# Antibody mutations at a helical surface of a DUF4327 protein

The surface this antibody covers is mostly helical, with glutamates set among small polar and hydrophobic side chains and a few loop residues alongside. It belongs to a DUF4327 domain-containing protein from Gloeobacterales.

Target sequence: MVQAVRFSMDSLRREVRYRLESGNVLRSQPVAVLSKFYAPEEWCSLVEQLELLDIRLHDRLGELLGREEWPND

The binder is an antibody Fv, made of the variable domains of a heavy chain (HC) and a light chain (LC).

Starting sequences: VH: EVQLVQSGAEVKKPGASVKVSCKASGYNIELLPMHWVRQAPGQGLEWIGGIYLFFDQRKYRRKFQGRVTMTADTSTSTVYMELSSLRSEDTAVYYCTRMSYSAYLPRFDYWGQGTLVTVSS VL: DVQVTQSPSSLSASVGDRVTITCRSSQSVNSSNRRTSLSWYLHKPGKAPQLLIYGISNRASGVPDRFSGSGSGTDFTLTISSLQPEDFATYYCLQSSNWSNTFGQGTKVEIK

Backbone model:
């Protein structure tokens, strides 16, 4: 049985970058705001992956993108 | 490590209510749904319902709708299930269990030790 | 309402036997669907249920490789390739769909 697409840090960063560029979220907002783009079951799966990566829901979205994506750090 | 520790056995009379607690450690109860499952003597496992605190949602099996209430206290990491208007057929072992959605494949991965509720005159 | 039926209701087998338990769901299960799944549990008297198989065919952590799951659509199978003395228990399939969960009625496996 082939599993659903696996979550990776690179795919999360692409999603966050897309939402920032389209104006749907801001770099200063917490990771938790991403919940509005997922069904509850999808959000549960994402949250379990975020915990494995030591990413907390109150962390800022901009912190996920790395230093080169964060010029004012 | 995830652990679910339930309150002790209870003896109740018909018509009363019971409130069973499930204290969780090793994860944040706001982030994954907690469910309740029971087994009456000589019967199979029966799903009662679940609570998903992040979205403030509760889902109950139809036969329990109106008699069951699930609540939580996040400061103590505890989920509660209250069953009212008890009858003898509600005598069962009640389990709390966590639903994991890892890899988008929902399943009950951790279980409490069970709480025996006996309803007798 | 989803209905889930297991077969047989009980069976007796010897250590080393291959055991097959079936589960039929009134609702089709596609494990690629993020909202539906089929899982298998072992339950012994006096103990909490234990997850064996999730997503039709994935073994949970610590579950011996003699346990396997298969199936598609509405028909699913749990196989124990070589029954061990510790495998006597009641086995349940669970169909999960959109916050709702339905257990099969159980299959009691007795070891002779």

Numbering runs sequentially along each chain, and binder residues carry an HC or LC label. All structures and binding changes here are computed predictions, not measurements. Each mutant is built on and compared with the current lead, the best design up to that point.

## HC A103Y

HC Ala103, in CDR-H3, only grazes target Ala4 and Ser45. Which is expected to bind more tightly, the A103Y mutant or the starting design?

Prediction: Neither; they look equivalent, and the starting design stays. The tyrosine cannot be placed reliably, so no contacts explain the tie.

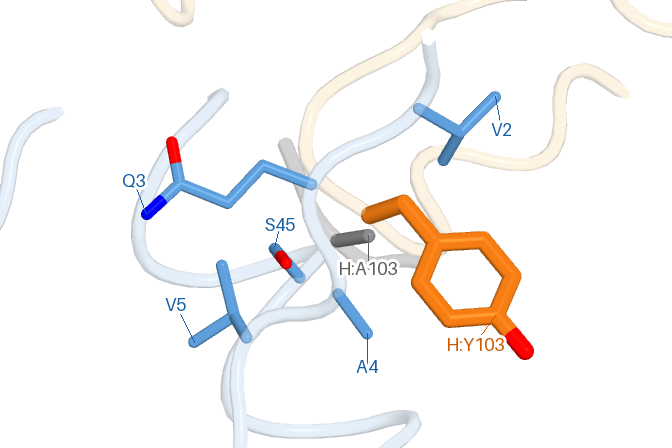
HC A103Y near target Ala4, Val5 and Ser45, with the old side chain gray, the new one orange and target residues blue. Each close-up shows one of several predicted models, with close polar atoms joined by dashes; the description keeps to bonds found in a majority of the models.

## HC Y104N

HC Tyr104, also in CDR-H3, rests against target Glu42 and Ser45. Is Y104N a gain, a loss or a wash?

Prediction: A wash, so it is not kept. The asparagine hydrogen-bonds to target Ser45, which may compensate for losing the ring's packing.

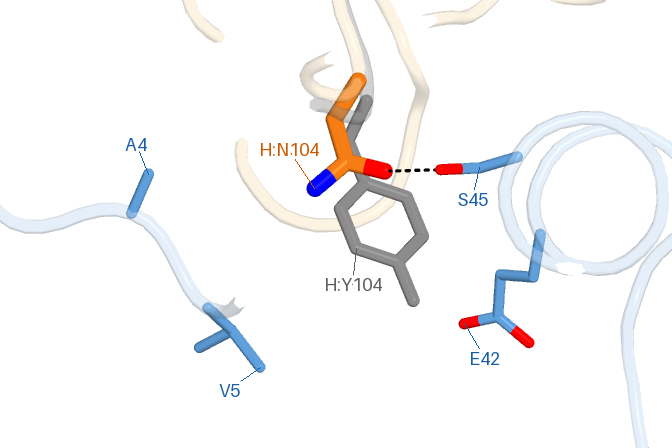
HC Y104N beside target Glu42 and Ser45.

## HC F54L and Y104L

HC Phe54, in CDR-H2, lies against target Ser35 and Trp43, while HC Tyr104 meets target Glu42 and Ser45. Does changing both to leucine leave binding better or worse?

Prediction: Better, and the double mutant becomes the current lead. The pose shifts, with HC Leu54 contacting target Trp43 and Cys44, and HC Leu104 contacting target Glu41, Glu42 and Ser45. Target Cys44 gains HC Phe55 but loses HC Leu32 and Pro33, and HC Tyr52 leaves target Pro40. Smaller side chains may let the loops settle more comfortably, though neither mutation can be credited alone.

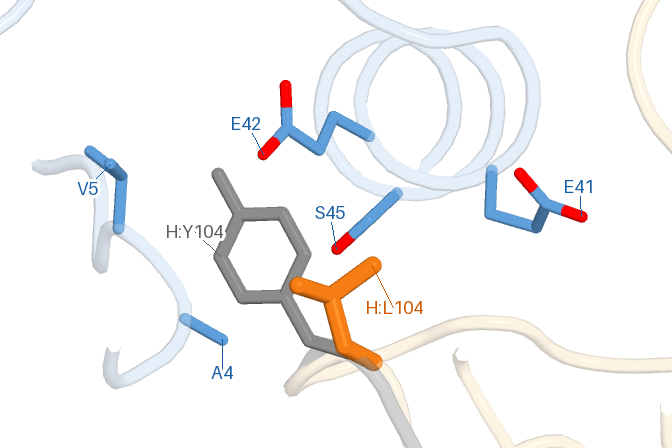
HC Y104L with target Glu41, Glu42 and Ser45.

## HC Y101L

HC Tyr101, in CDR-H3, covers target Glu41, Cys44 and Ser45, and makes backbone hydrogen bonds to Ser45 and Glu48. Does Y101L make the binder less effective?

Prediction: Yes, far less effective, so the tyrosine stays. No dependable pose emerges. Leucine is hydrophobic, but plausibly cannot replace a broad, flat ring lying along the helix.

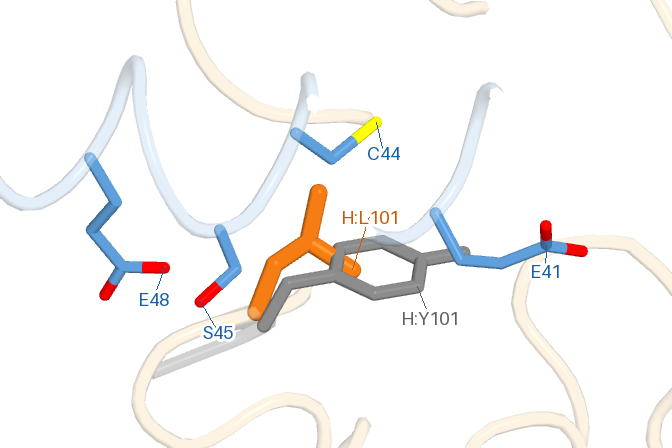
HC Y101L, laid onto the earlier design's pose, with target Glu41, Cys44, Ser45 and Glu48.

## HC S102L

HC Ser102, in CDR-H3, makes a backbone hydrogen bond to target Glu48. Does S102L weaken or strengthen the association?

Prediction: It strengthens it greatly and joins the current lead. The leucine keeps the backbone bond and adds packing against target Glu48, Gln49 and Leu52. The likely benefit is burial of nonpolar surface, which the target's leucine and the carbon stems of its glutamate and glutamine all offer.

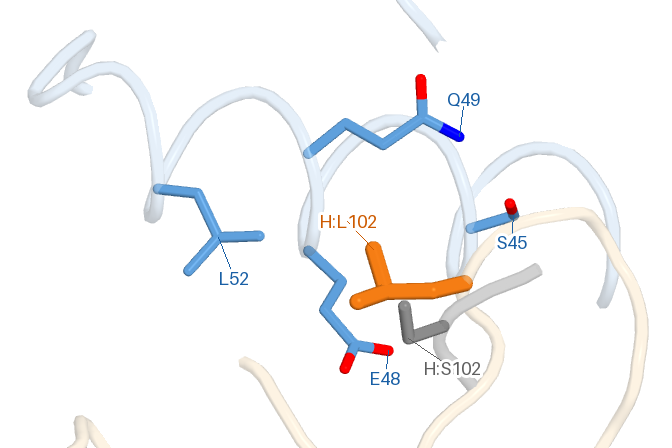
HC S102L facing target Glu48, Gln49 and Leu52.

## HC Y52L

In the current lead, HC Tyr52 of CDR-H2 has no consistent contact with the target. Which should bind more tightly, the Y52L mutant or the current lead?

Prediction: The current lead, which is retained. The leucine reaches target Cys44, but HC Leu54 and Phe55 lose that residue, and LC Arg35 loses target Glu41. The new contact seems to be worth less than those given up.

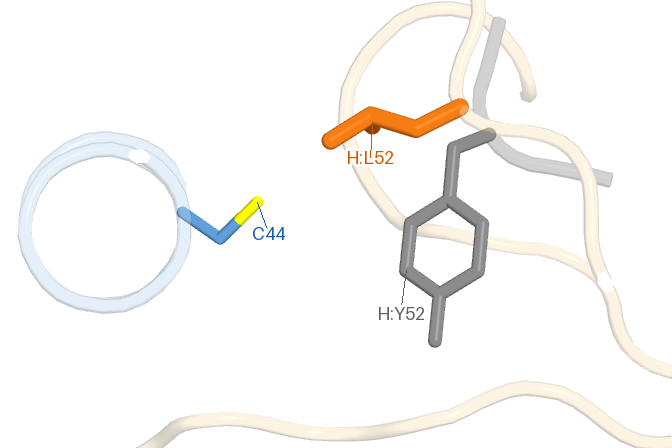
HC Y52L next to target Cys44.

## HC Y101K

HC Tyr101 still spans target Glu41, Cys44 and Ser45, with backbone bonds to Ser45 and Glu48. Y101K brings a positive charge to this acidic area: gain, loss or wash?

Prediction: A large loss, and the mutant is dropped. Its pose is too uncertain to interpret, but an opposite charge apparently does not make up for the ring.

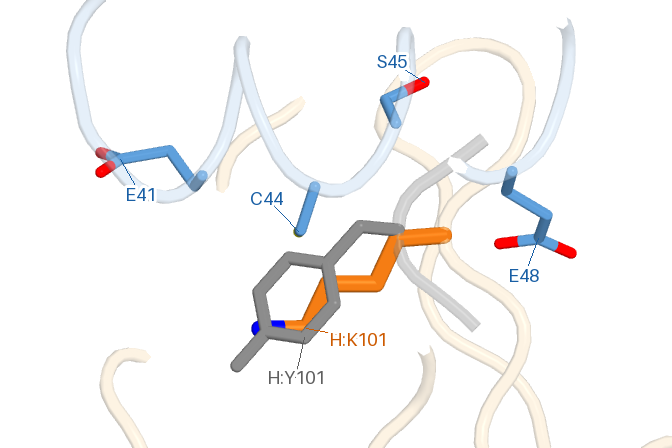
HC Y101K with target Glu41, Cys44, Ser45 and Glu48.

## HC A103Y between HC Leu102 and Leu104

HC Ala103, now flanked by leucines, lightly brushes target Val5 and Ser45. Does A103Y leave binding better or worse in this setting?

Prediction: Better, and it is carried forward. The tyrosine lies against target Arg6 and Gln49 and makes a backbone hydrogen bond to Ser45. Target Cys44 passes from HC Leu54 and Phe55 back to HC Leu32 and Pro33, and HC Tyr52 regains target Pro40. The ring may help by bridging the target's loop and helix. Since the same mutation is neutral in the starting design, its value appears to depend on the mutations adopted since.

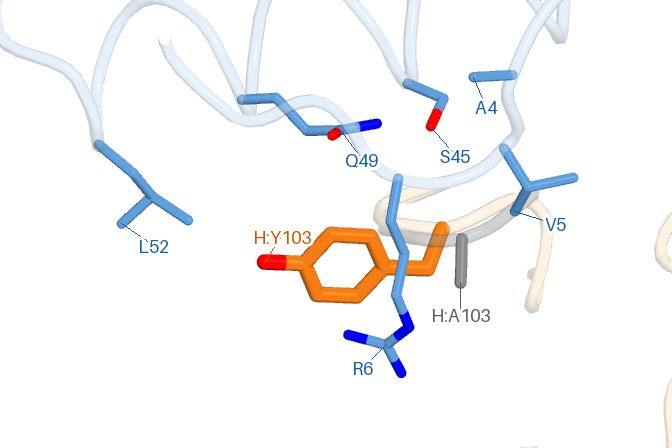
HC A103Y among target Val5, Arg6, Ser45 and Gln49.

## HC Q57I

HC Gln57, in CDR-H2, only just reaches target Pro40. Does Q57I make the binder less effective?

Prediction: No; it is about equally effective, and the current lead stands. Isoleucine does settle against target Pro40, but this hydrophobic contact may be too small to matter.

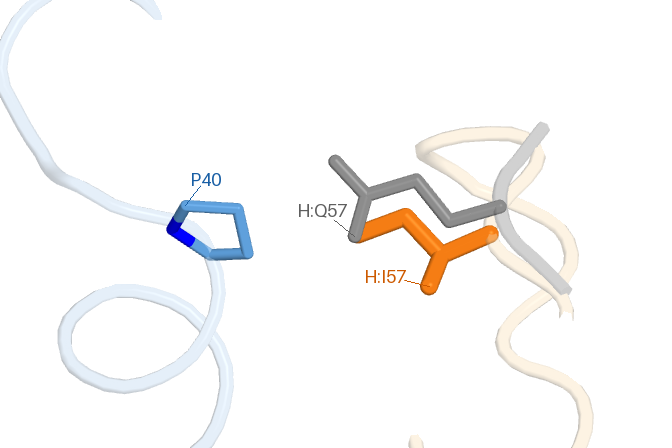
HC Q57I beside target Pro40.

## HC Y103N

HC Tyr103 leans on target Arg6 and Gln49, with a backbone bond to Ser45. Does Y103N weaken or strengthen the association?

Prediction: It weakens it, so tyrosine remains. Asparagine merely skims target Ala4, Val5, Ser45 and Gln49, and the pose shifts. Target Cys44 trades HC Leu32 and Pro33 for HC Leu54 and Phe55, HC Leu54 also reaches target Val47, and HC Tyr52 leaves target Pro40. A small amide probably cannot fill the space the ring occupies.

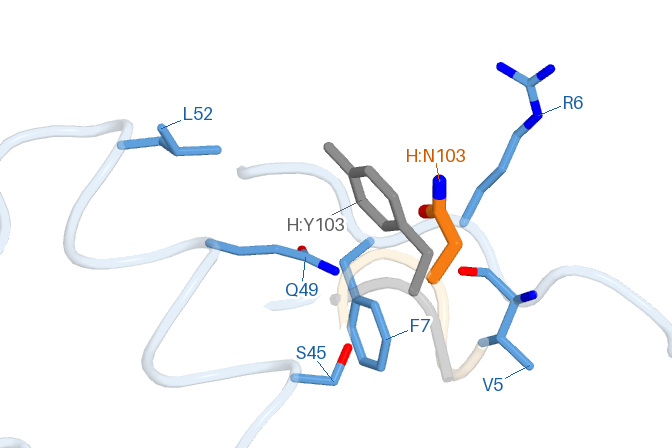
HC Y103N with target Val5, Arg6, Ser45 and Gln49.

## HC L32Y

HC Leu32, in CDR-H1, sits against target Cys44 and Glu48. Between the L32Y mutant and the current lead, which is modelled as the tighter binder?

Prediction: The current lead, so leucine stays. Tyrosine keeps contact with target Glu48 and hydrogen-bonds to Glu51, but neither it nor HC Pro33 holds target Cys44. The added polar bond seemingly fails to repay the lost packing.

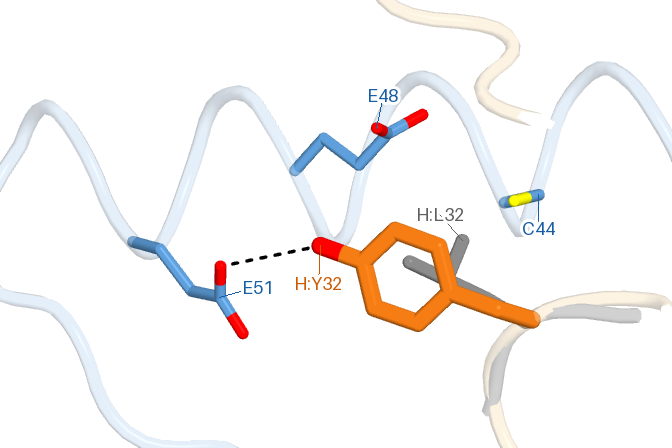
HC L32Y near target Cys44, Glu48 and Glu51.

## HC Y101N and Y103M

HC Tyr101 covers target Glu41, Cys44 and Ser45, and HC Tyr103 covers target Arg6 and Gln49. Both make backbone bonds to the helix. Are Y101N and Y103M together a gain, a loss or a wash?

Prediction: A large loss, and neither is kept. The backbone bonds survive, and HC Asn101 touches target Ser45 and hydrogen-bonds to the backbone of Glu41, but the rest of the rings' packing disappears. HC Leu104 picks up target Phe7, while HC Leu31, Leu32 and Tyr52 lose target Leu57, Cys44 and Pro40, respectively. Hydrogen bonds alone appear insufficient, although the cost cannot be divided between the mutations.

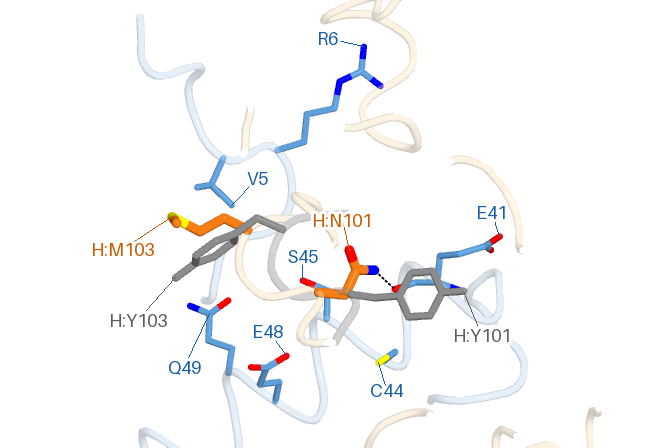
HC Y101N and Y103M with target Arg6, Glu41, Cys44, Ser45 and Gln49.

## HC L104H

HC Leu104 now nestles among target Val5, Glu42 and Ser45. Does L104H leave binding better or worse?

Prediction: Far worse, and the current lead is unchanged. Histidine touches the same residues and adds a backbone bond to target Ser45, so the contacts do not explain the drop. A rigid, polar ring may suit this spot less well than leucine.

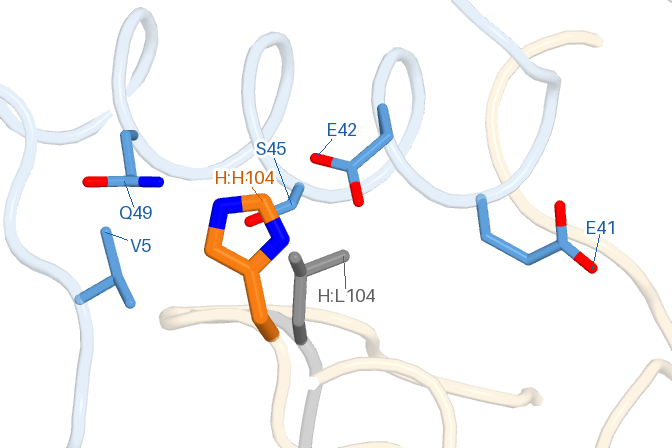
HC L104H among target Val5, Glu42 and Ser45.

## HC Y101D

HC Tyr101 lies across target Glu41, Cys44 and Ser45, with backbone bonds to Ser45 and Glu48. Does Y101D make the binder less effective?

Prediction: Yes, much less effective, and it is discarded. The mutant has no trustworthy pose. Repulsion from the target's glutamates could contribute, but leucine and lysine also fare badly, which points to the missing tyrosine as the shared cause.

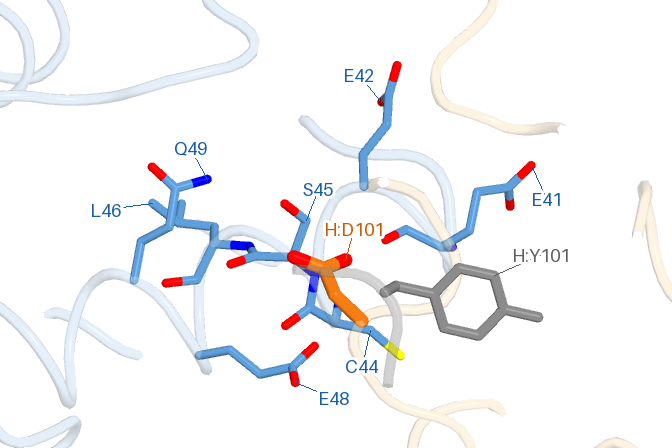
HC Y101D, laid onto the earlier design's pose, near target Glu41, Cys44, Ser45 and Glu48.

## HC L104W

HC Leu104 contacts target Val5, Glu42 and Ser45. Does the larger side chain of L104W weaken or strengthen the association?

Prediction: It weakens it sharply, so leucine is retained. Tryptophan keeps those partners and adds a backbone bond to target Ser45, while HC Pro33 loses target Cys44. These changes hardly account for so large a drop. Taken with histidine, the result suggests that this site now prefers a branched aliphatic shape to a ring.

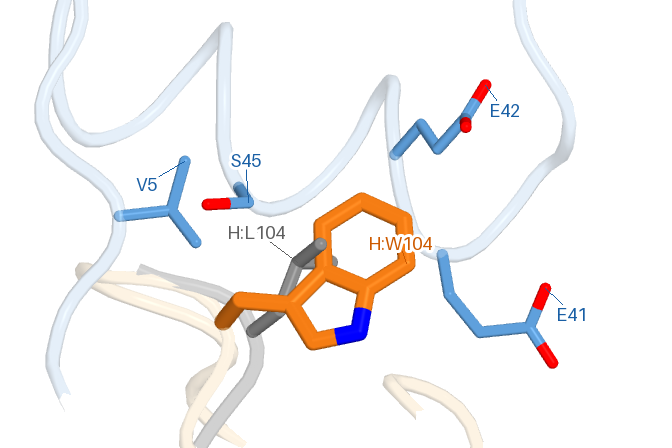
HC L104W with target Val5, Glu41, Glu42 and Ser45.

## HC Y52L with HC Tyr103 present

HC Tyr52 now rests on target Pro40 and Cys44. Which is expected to bind more tightly, the Y52L mutant or the current lead?

Prediction: The mutant, which becomes the current lead. Leucine keeps target Cys44 but gives up Pro40, and HC Pro33 also loses its contact with that cysteine. The contacts offer no clear reason for a gain. The same mutation is unfavorable without HC A103Y, so the arrangement that accompanies HC Tyr103 may change what fits in CDR-H2.

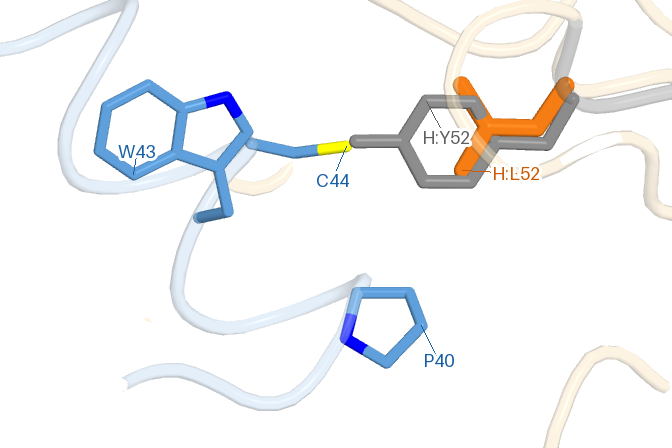
HC Y52L beside target Pro40, Trp43 and Cys44.

## HC Y103F

HC Tyr103 meets target Arg6 and Gln49 and makes a backbone bond to Ser45. Y103F removes only its hydroxyl: gain, loss or wash?

Prediction: A wash, and tyrosine stays. Phenylalanine reproduces all these contacts, suggesting that the ring does the work and the hydroxyl is dispensable.

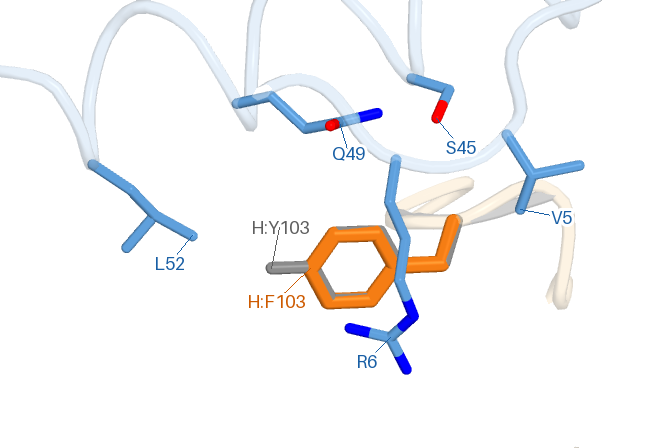
HC Y103F with target Arg6, Ser45 and Gln49.

## HC Y103D

HC Tyr103, bonded through the backbone to target Ser45, lies against target Gln49 and the positively charged Arg6. Does the negative charge of Y103D leave binding better or worse?

Prediction: Far worse, and it is not adopted. Aspartate makes only glancing contact with target Ala4 and Ser45 and forms no salt bridge to Arg6. HC Leu54 gains target Trp43, while LC Arg34 loses target Val5. As with asparagine, lost ring packing is the probable cause, and a negative charge near an acidic helix may add to the cost.

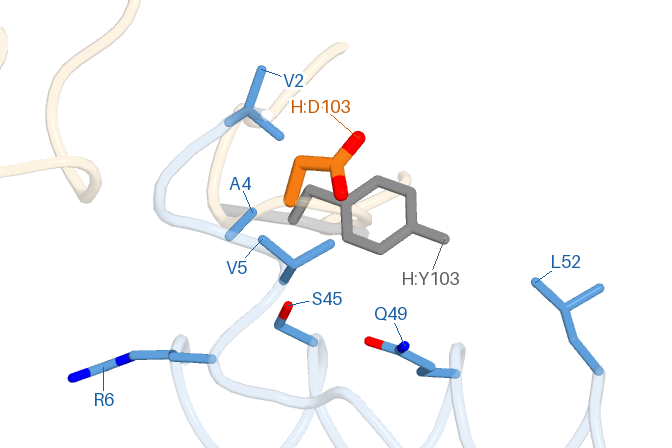
HC Y103D near target Ala4, Arg6, Ser45 and Gln49.

## HC Y52L, F54L, S102L, A103Y and Y104L together

The best design overall carries these five mutations and an unchanged LC. It is predicted to bind far better than the starting design, and its interface is modelled with confidence.

Final sequences: VH: EVQLVQSGAEVKKPGASVKVSCKASGYNIELLPMHWVRQAPGQGLEWIGGILLLFDQRKYRRKFQGRVTMTADTSTSTVYMELSSLRSEDTAVYYCTRMSYLYLLPRFDYWGQGTLVTVSS VL: DVQVTQSPSSLSASVGDRVTITCRSSQSVNSSNRRTSLSWYLHKPGKAPQLLIYGISNRASGVPDRFSGSGSGTDFTLTISSLQPEDFATYYCLQSSNWSNTFGQGTKVEIK

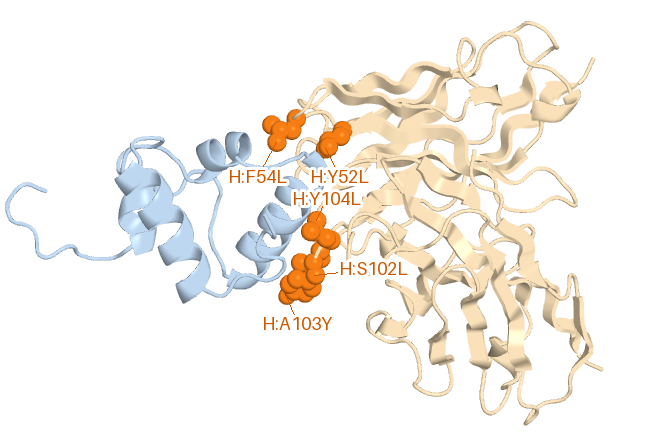
The whole final complex, with the target pale blue, the binder pale orange and the side chains that differ from the start as orange spheres.

## What this target wants from a binder

The predictions favor a CDR-H3 that hydrogen-bonds to target Ser45 and Glu48, largely through its backbone, and surrounds those bonds with well-fitted packing. HC position 101 wants tyrosine over target Glu41, Cys44 and Ser45. HC 102 favors leucine, which reaches target Gln49 and Leu52. HC 103 wants an aromatic ring, tyrosine or phenylalanine, against target Arg6 and Gln49. HC 104 favors leucine among target Val5, Glu42 and Ser45.

Hydrophobic residues support this core in the final model. HC Leu32 and Leu52 meet target Cys44, HC Leu31 meets target Val47 and Leu57, and HC Phe55 meets target Pro40 and Trp43. LC Arg34 touches target Val5, and LC Arg35 forms a salt bridge with target Glu42, though no mutant tests either.

The predictions argue against leucine or a charged residue at HC 101, asparagine or aspartate at HC 103, histidine or tryptophan at HC 104, and tyrosine at HC 32. They also favor judging each mutation in its surroundings, since HC A103Y and Y52L both fare differently as the rest of the binder changes.